Scientist: The target is a response regulatory domain-containing protein from a Verrucomicrobiota bacterium.

Target sequence: MSDHILVVDDEAPTRELLSIYFKRRGCTVSTASTGADALRLVNELPIHLVILDINLGEKASGLDLLEPIKKSRPNVPIILFSGIGLDEKTLQEARQKGAVGYLNKTQPLDQMWAEVQRALHV

Starting nanobody, numbered sequentially along the chain: EVQLVESGGGLVQPGGSLRLSCTTSTSLTDFQLMGWYRQAPGKQRELVASILIDDITNYADSMKGRFTISRDNARNTVFLEMNNLTTEDTAVYYCNAVSSGQDRGNLLYWGQGTQVTVSS

Modelled complex:
């Protein structure tokens, strides 16, 4: 039984890259481009880890999805994913809402994979 | 600044063929993934084909067998060969690149697009 990762990002090329990459690492991968789809998939599928983009479009934030996801699946780790660095206030908010890690989108994919593996074993 | 420039679009009759090119301002090895997306009027942008840094290719189901993505690292160019075109292939075609990570700039780069029109 492979680990099932949900990738939440509004940019299709990012979803494509991560999907291919994690599948090659032996994972099952689902993707969502909106918060509504992410919540639906978390409830419908046996998701073991969520990678969650903070920026989900013009008026949507991944930070707002942390609490609903944790309420639905309290034991599923959520790693935040951002194209820019997060300030300390945002990091504290994310931790309080249940995020277990943070990744910069410009990091090498192997570092991203290492963080995913760490979160799956916590 | 990384730039992607598409070319090769134009008007073609149904059943015809086109070859799109996307030339990058930096080495193609700077990108983990490159691909072609298209957007028809009133529709959302959709994947056509993608190619990883290790040359593994992926295609949307409706494009399999008709379209081929390839790249030439020496010329910093990614190609989309489109065969047996129909009017449903009419769209603006966009080149996209996803960064390899070590950069401090953007993760994603998009070209300006090239129009493909299939019409008799």

All structures here are computed models, and the binding outcomes are predictions drawn from them.

What happens with the binder edit Asp54 to Trp, in CDR2?

Colleague: The modelled interface deteriorates sharply. Asp54 forms a salt bridge with target Arg24, whereas the Trp design cannot be placed reliably on the target. Losing the charge pair probably contributes.

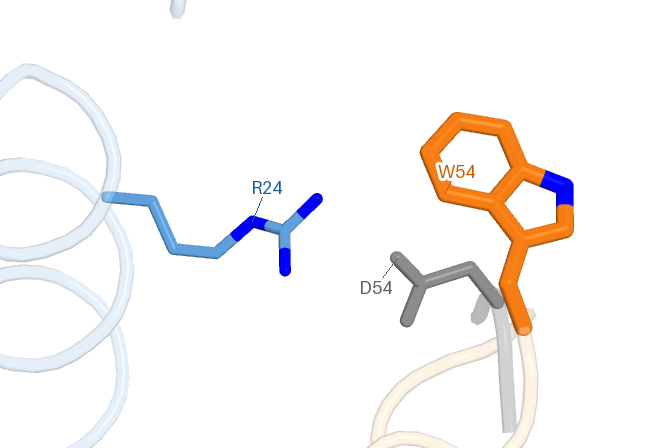
Asp54 to Trp beside target Arg24, with the old side chain gray, the new one orange and target residues blue. Only one of the repeated predictions is pictured each time, with dashes for its possible hydrogen bonds; the text goes by what most predictions agree on, which may be fewer bonds.

Scientist: What about Asn96 to Phe, in CDR3?

Colleague: It is predicted to be tolerated, without a gain. Both side chains rest against target Pro13, so the ring finds no new partner. The starting design remains the current lead.

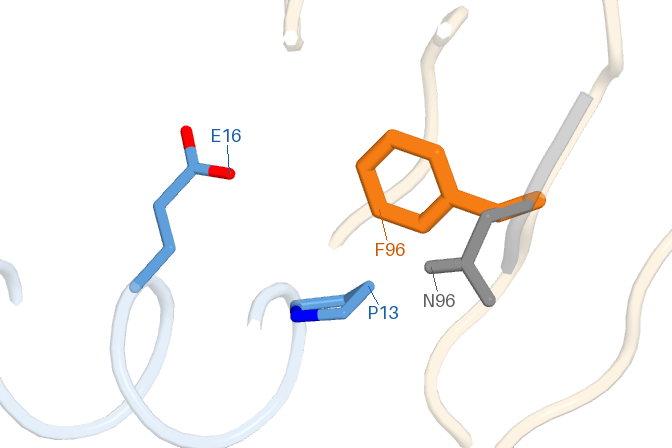
Asn96 to Phe, with target Pro13 and Glu16.

Scientist: And Val98 to Glu, in the same loop?

Colleague: That is predicted to be severely damaging. Val98 sits against target Pro13 and Leu17, and with Glu the binding arrangement becomes uncertain. This nonpolar patch likely suits a charge poorly.

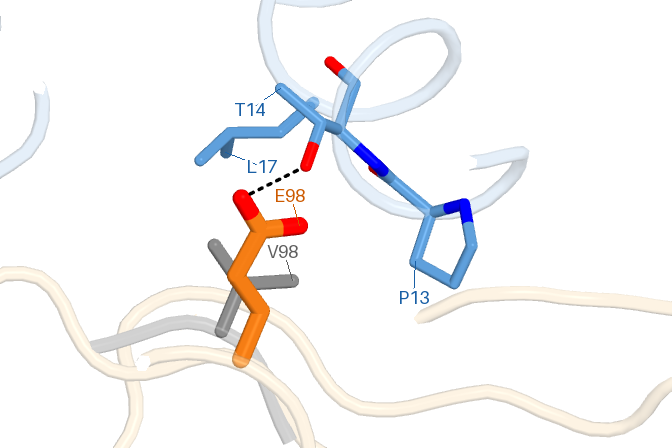
Val98 to Glu, with target Pro13, Thr14 and Leu17.

Scientist: How does Gly101 to Ser fare, further along CDR3?

Colleague: The modelled interface holds level, so Gly stays. It only grazes target Thr106 and Gln107, and Ser merely brushes Thr106.

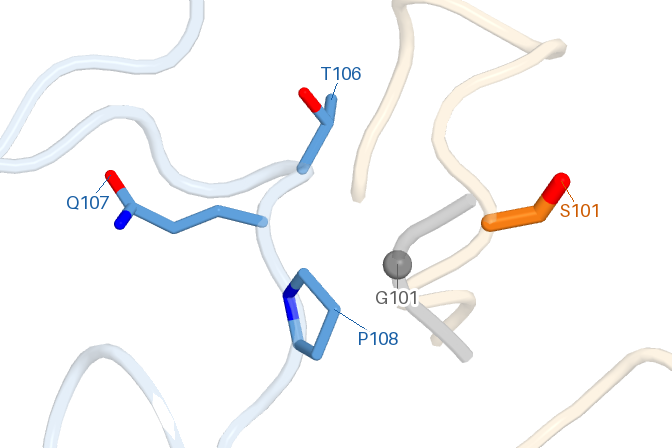
Gly101 to Ser, with target Thr106, Gln107 and Pro108.

Scientist: What does Leu107 to Tyr do, also in CDR3?

Colleague: The modelled interface improves, and this design becomes the current lead. Leu contacts target Lys105, while Tyr reaches Thr14 as well. The longer, flat side chain seems able to span both.

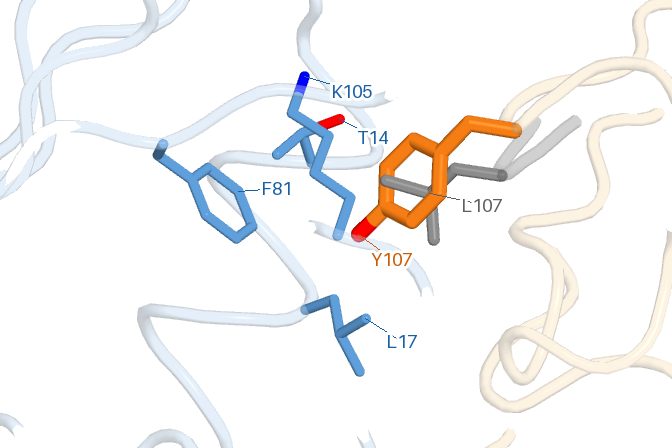
Leu107 to Tyr, with target Thr14, Leu17, Phe81 and Lys105.

Scientist: On that background, what about Val98 to Lys?

Colleague: It underperforms badly in silico. Valine's contacts with target Pro13 and Leu17 give way to a complex that cannot be modelled with confidence. Since both charges fare poorly, the position appears to need a nonpolar side chain.

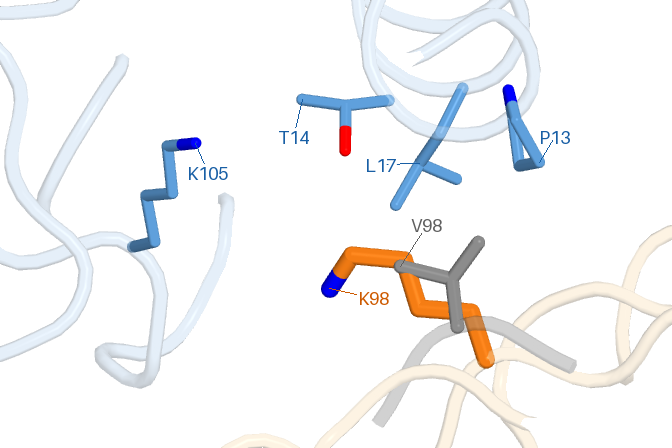
Val98 to Lys, with target Pro13, Thr14, Leu17 and Lys105.

Scientist: And Tyr107 to Glu?

Colleague: The edit is predicted to be damaging. Tyr lies against target Thr14 and Lys105, but Glu finds no lasting partner, despite the lysine's opposite charge. Binder Asn106 gains a hydrogen bond to the Lys105 backbone, apparently too little to replace the ring.

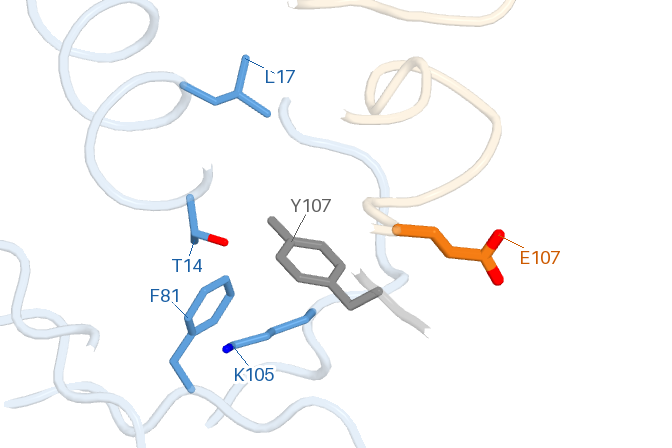
Tyr107 to Glu, with target Thr14, Leu17, Phe81 and Lys105.

Scientist: Next door, what comes of Leu108 to Ile?

Colleague: It performs about like the current lead in silico and is not kept. Ile retains the contact with target Glu11 and adds Pro13, while binder Ser50 settles against target Glu16. These additions bring no evident benefit.

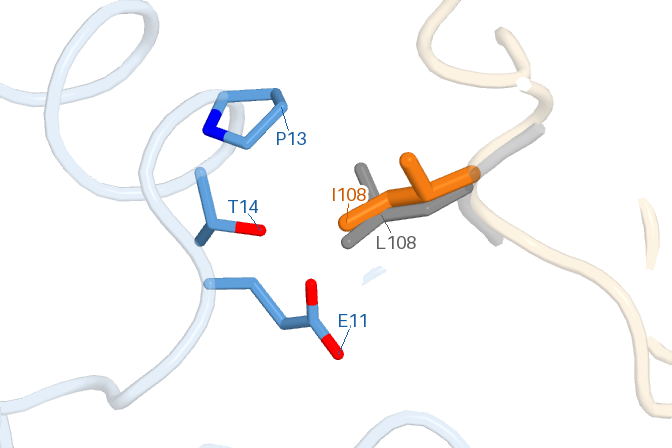
Leu108 to Ile, with target Glu11, Pro13 and Thr14.

Scientist: Back in CDR2, how about Leu52 to Met?

Colleague: This design outperforms the current lead in silico and replaces it. Leu touches target Ile20, and Met touches Leu17 too, plausibly because its flexible chain extends further over the helix's nonpolar face. A backbone hydrogen bond also appears between binder Gln102 and target Thr106.

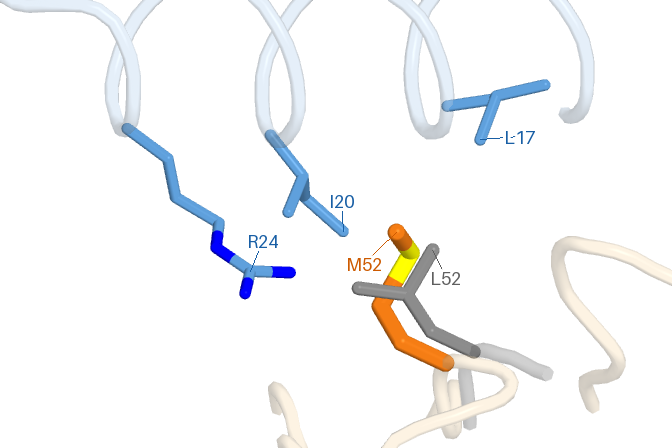
Leu52 to Met, with target Leu17, Ile20 and Arg24.

Scientist: What about Ile56 to Tyr, in that loop?

Colleague: It is predicted to be advantageous, and joins Met52 and Tyr107 in the current lead. Ile hardly reaches target Arg24, whereas Tyr lies against both Arg24 and Ile20, and binder Asn58 now meets Ile20 too. That coverage seems to outweigh two losses: the binder's Gln102 hydrogen bond, and its Val98 contact with target Leu17.

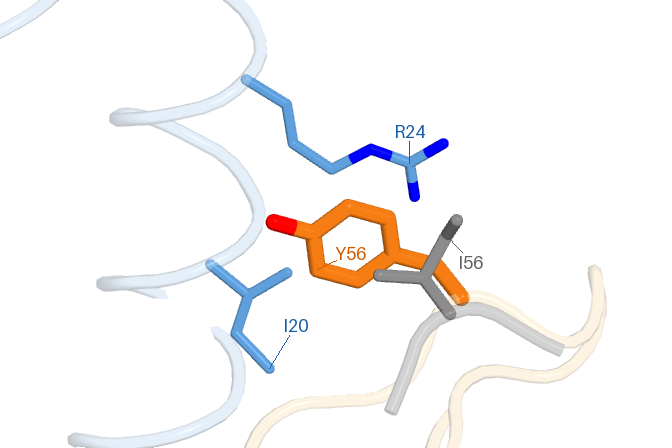
Ile56 to Tyr, with target Ile20 and Arg24.

Scientist: And Asn58 to Asp, also in CDR2?

Colleague: It is predicted to be tolerated but no better, so Asn stays. Contact with target Ile20 persists, while a hydrogen bond to target Glu16 is replaced by two negative charges close together. The contacts don't explain why that costs so little.

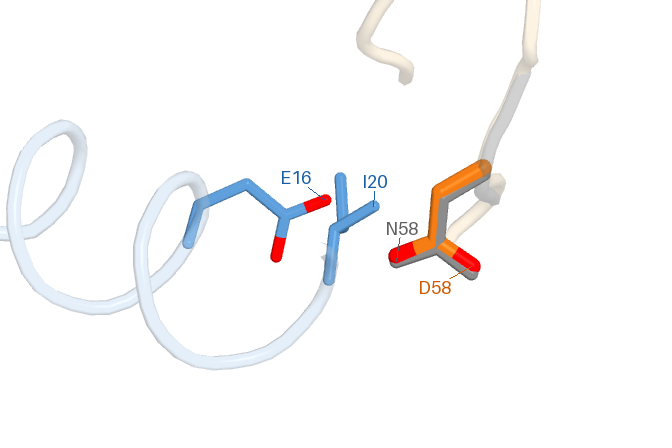
Asn58 to Asp, with target Glu16 and Ile20.

Scientist: How does Tyr56 to His compare?

Colleague: The modelled interface deteriorates. His keeps the contact with target Arg24 but loses Ile20. The original Ile missed that residue too, suggesting that Tyr's value lies in reaching both.

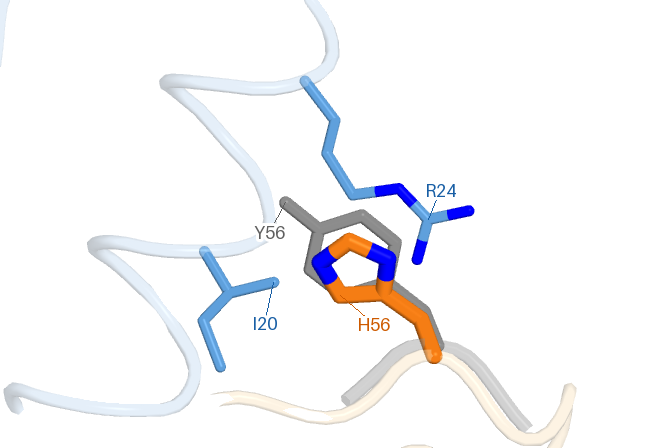
Tyr56 to His, with target Ile20 and Arg24.

Scientist: In CDR1, what does Leu33 to Pro do?

Colleague: It is predicted to be highly damaging. Leu covers target Glu16 and Leu17, and Pro only Leu17. Binder Gln32 also loses target Leu17 and Leu109, and binder Asn58 loses target Ile20. Proline's constrained backbone may distort the loop and spread the disruption.

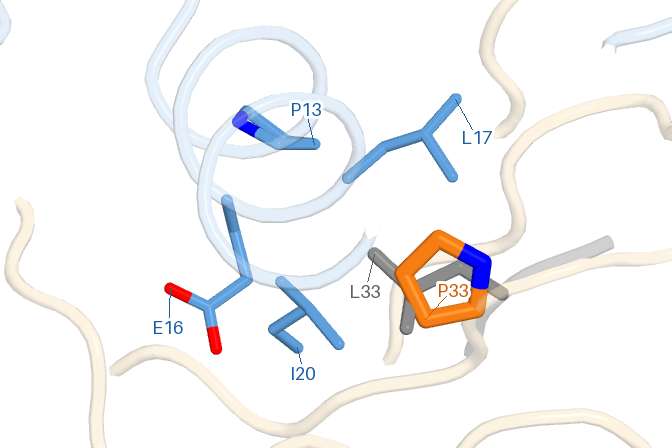
Leu33 to Pro, with target Pro13, Glu16, Leu17 and Ile20.

Scientist: What about Asp54 to Ser?

Colleague: That design underperforms in silico. The salt bridge to target Arg24 disappears, and Ser makes no consistent contact. With both a small and a bulky neutral replacement falling short, the negative charge probably matters.

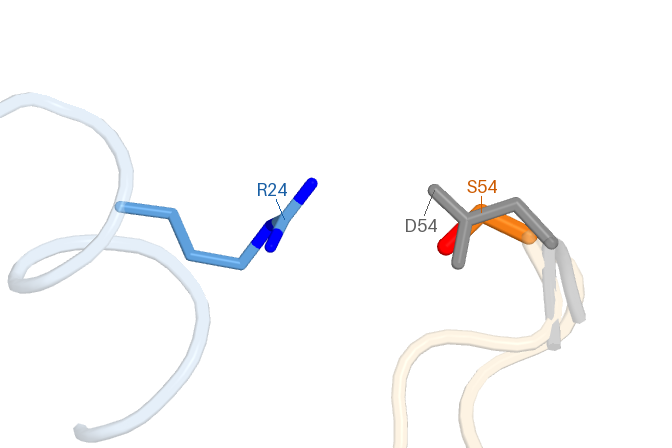
Asp54 to Ser, with target Arg24.

Scientist: And Asp103 to Arg, in CDR3?

Colleague: The predicted outcome is essentially unchanged, and the current lead stands. Asp only skims target Thr106 and Arg has no stable contact, so the charge reversal likely falls outside the main interface.

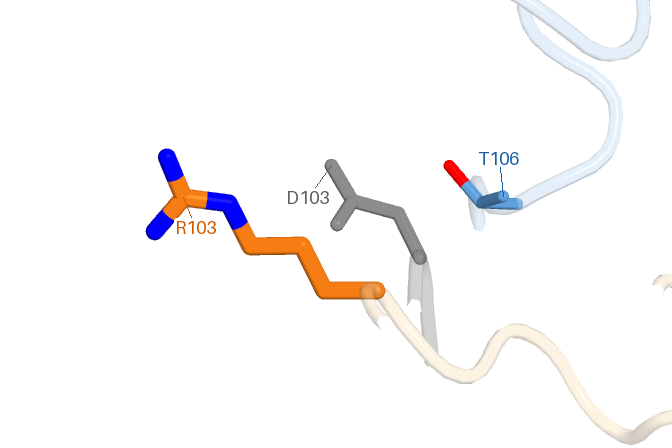
Asp103 to Arg, with target Thr106.

Scientist: What happens with Tyr107 to Gln?

Colleague: The modelled interface deteriorates. Gln holds neither target Thr14 nor Lys105, and binder Gln32 loses target Leu17. Since neutral Gln falls short as Glu does, lost packing is a likelier cause than charge.

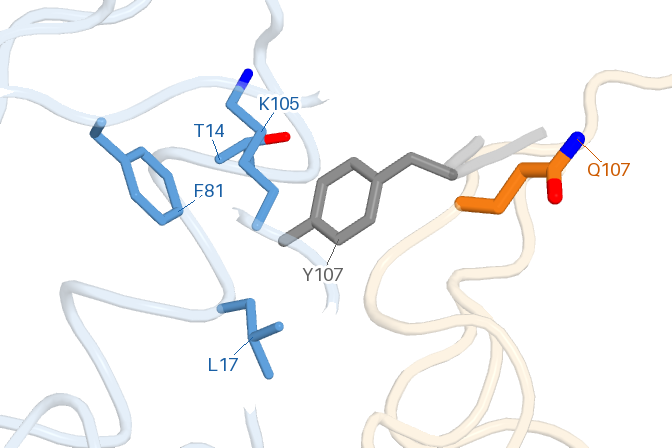
Tyr107 to Gln, with target Thr14, Leu17, Phe81 and Lys105.

Scientist: How about Leu108 to Tyr?

Colleague: In silico, it underperforms the current lead. Leu contacts target Glu11, while Tyr also lies against Pro13 and Thr14 and hydrogen bonds to Thr14 and Lys105. Those contacts don't account for the result, though fitting in the larger ring may carry a cost.

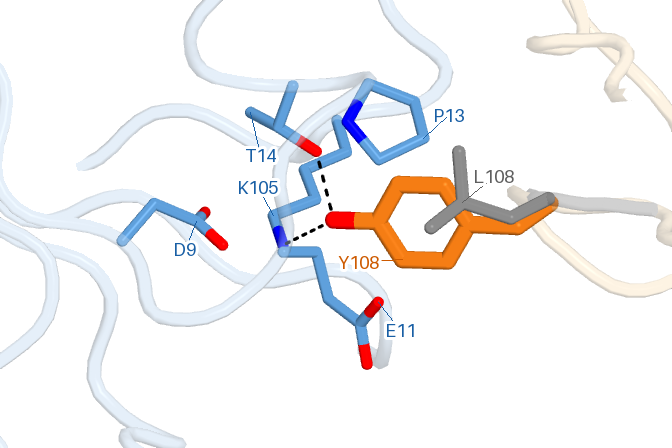
Leu108 to Tyr, with target Asp9, Glu11, Pro13, Thr14 and Lys105.

Scientist: And Leu33 to Ala?

Colleague: This edit is predicted to be damaging. Leu's packing against target Glu16 and Leu17 shrinks to a faint touch on Leu17. Binder Val98 regains Leu17, but binder Met52 loses it. Together with Pro, this suggests that the position needs leucine's nonpolar bulk.

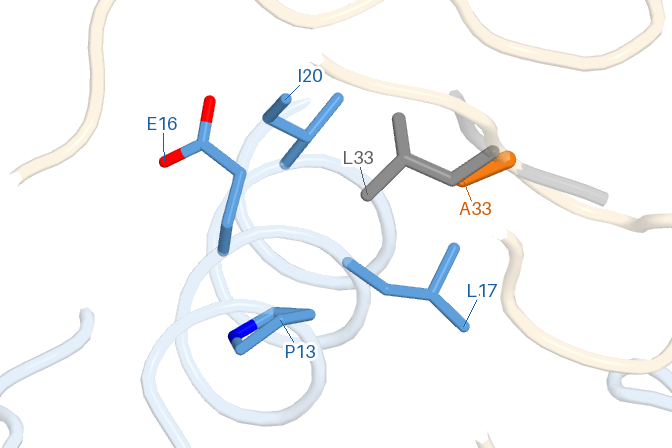
Leu33 to Ala, with target Pro13, Glu16, Leu17 and Ile20.

Scientist: Which design is best overall?

Colleague: The one carrying Leu52 to Met, Ile56 to Tyr and Leu107 to Tyr. It far outperforms the starting design in silico, and its interface is modelled with confidence.

Final sequence: EVQLVESGGGLVQPGGSLRLSCTTSTSLTDFQLMGWYRQAPGKQRELVASIMIDDYTNYADSMKGRFTISRDNARNTVFLEMNNLTTEDTAVYYCNAVSSGQDRGNYLYWGQGTQVTVSS

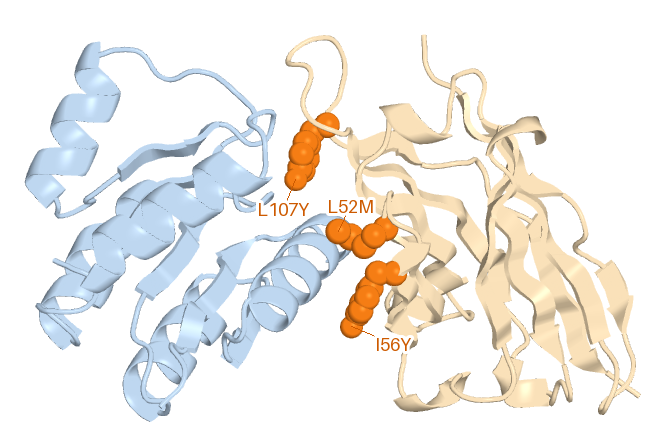
The whole final complex, with the target pale blue, the binder pale orange and side chains that differ from the start as orange spheres.

Scientist: So what does this target want from a binder?

Colleague: The predictions favor broad coverage of the target helix running from Pro13 to Arg24. At one end, binder Tyr37, Asn96, Val98 and Trp110 surround Pro13, with a compact nonpolar residue preferred at 98. In the middle, binder Gln32, Leu33 and the flexible Met52 cover Leu17, while Ser50 and Asn58 hydrogen bond to target Glu16. At the other end, the binder does best with acidic Asp54 paired to Arg24 and a large ring, Tyr56, spanning target Ile20 and Arg24. Another binder ring, Tyr107, bridges target Thr14 and Lys105, next to an aliphatic Leu or Ile at 108.

In the binder, the predictions argue against a charge at 98, losing the acid at 54, Pro or Ala at 33, His at 56, Glu or Gln at 107, and Tyr at 108. The edits at 58, 96, 101 and 103 make little difference. Each predicted gain extends an existing contact onto a nearby target residue, but extra contacts alone do not ensure a better modelled interface.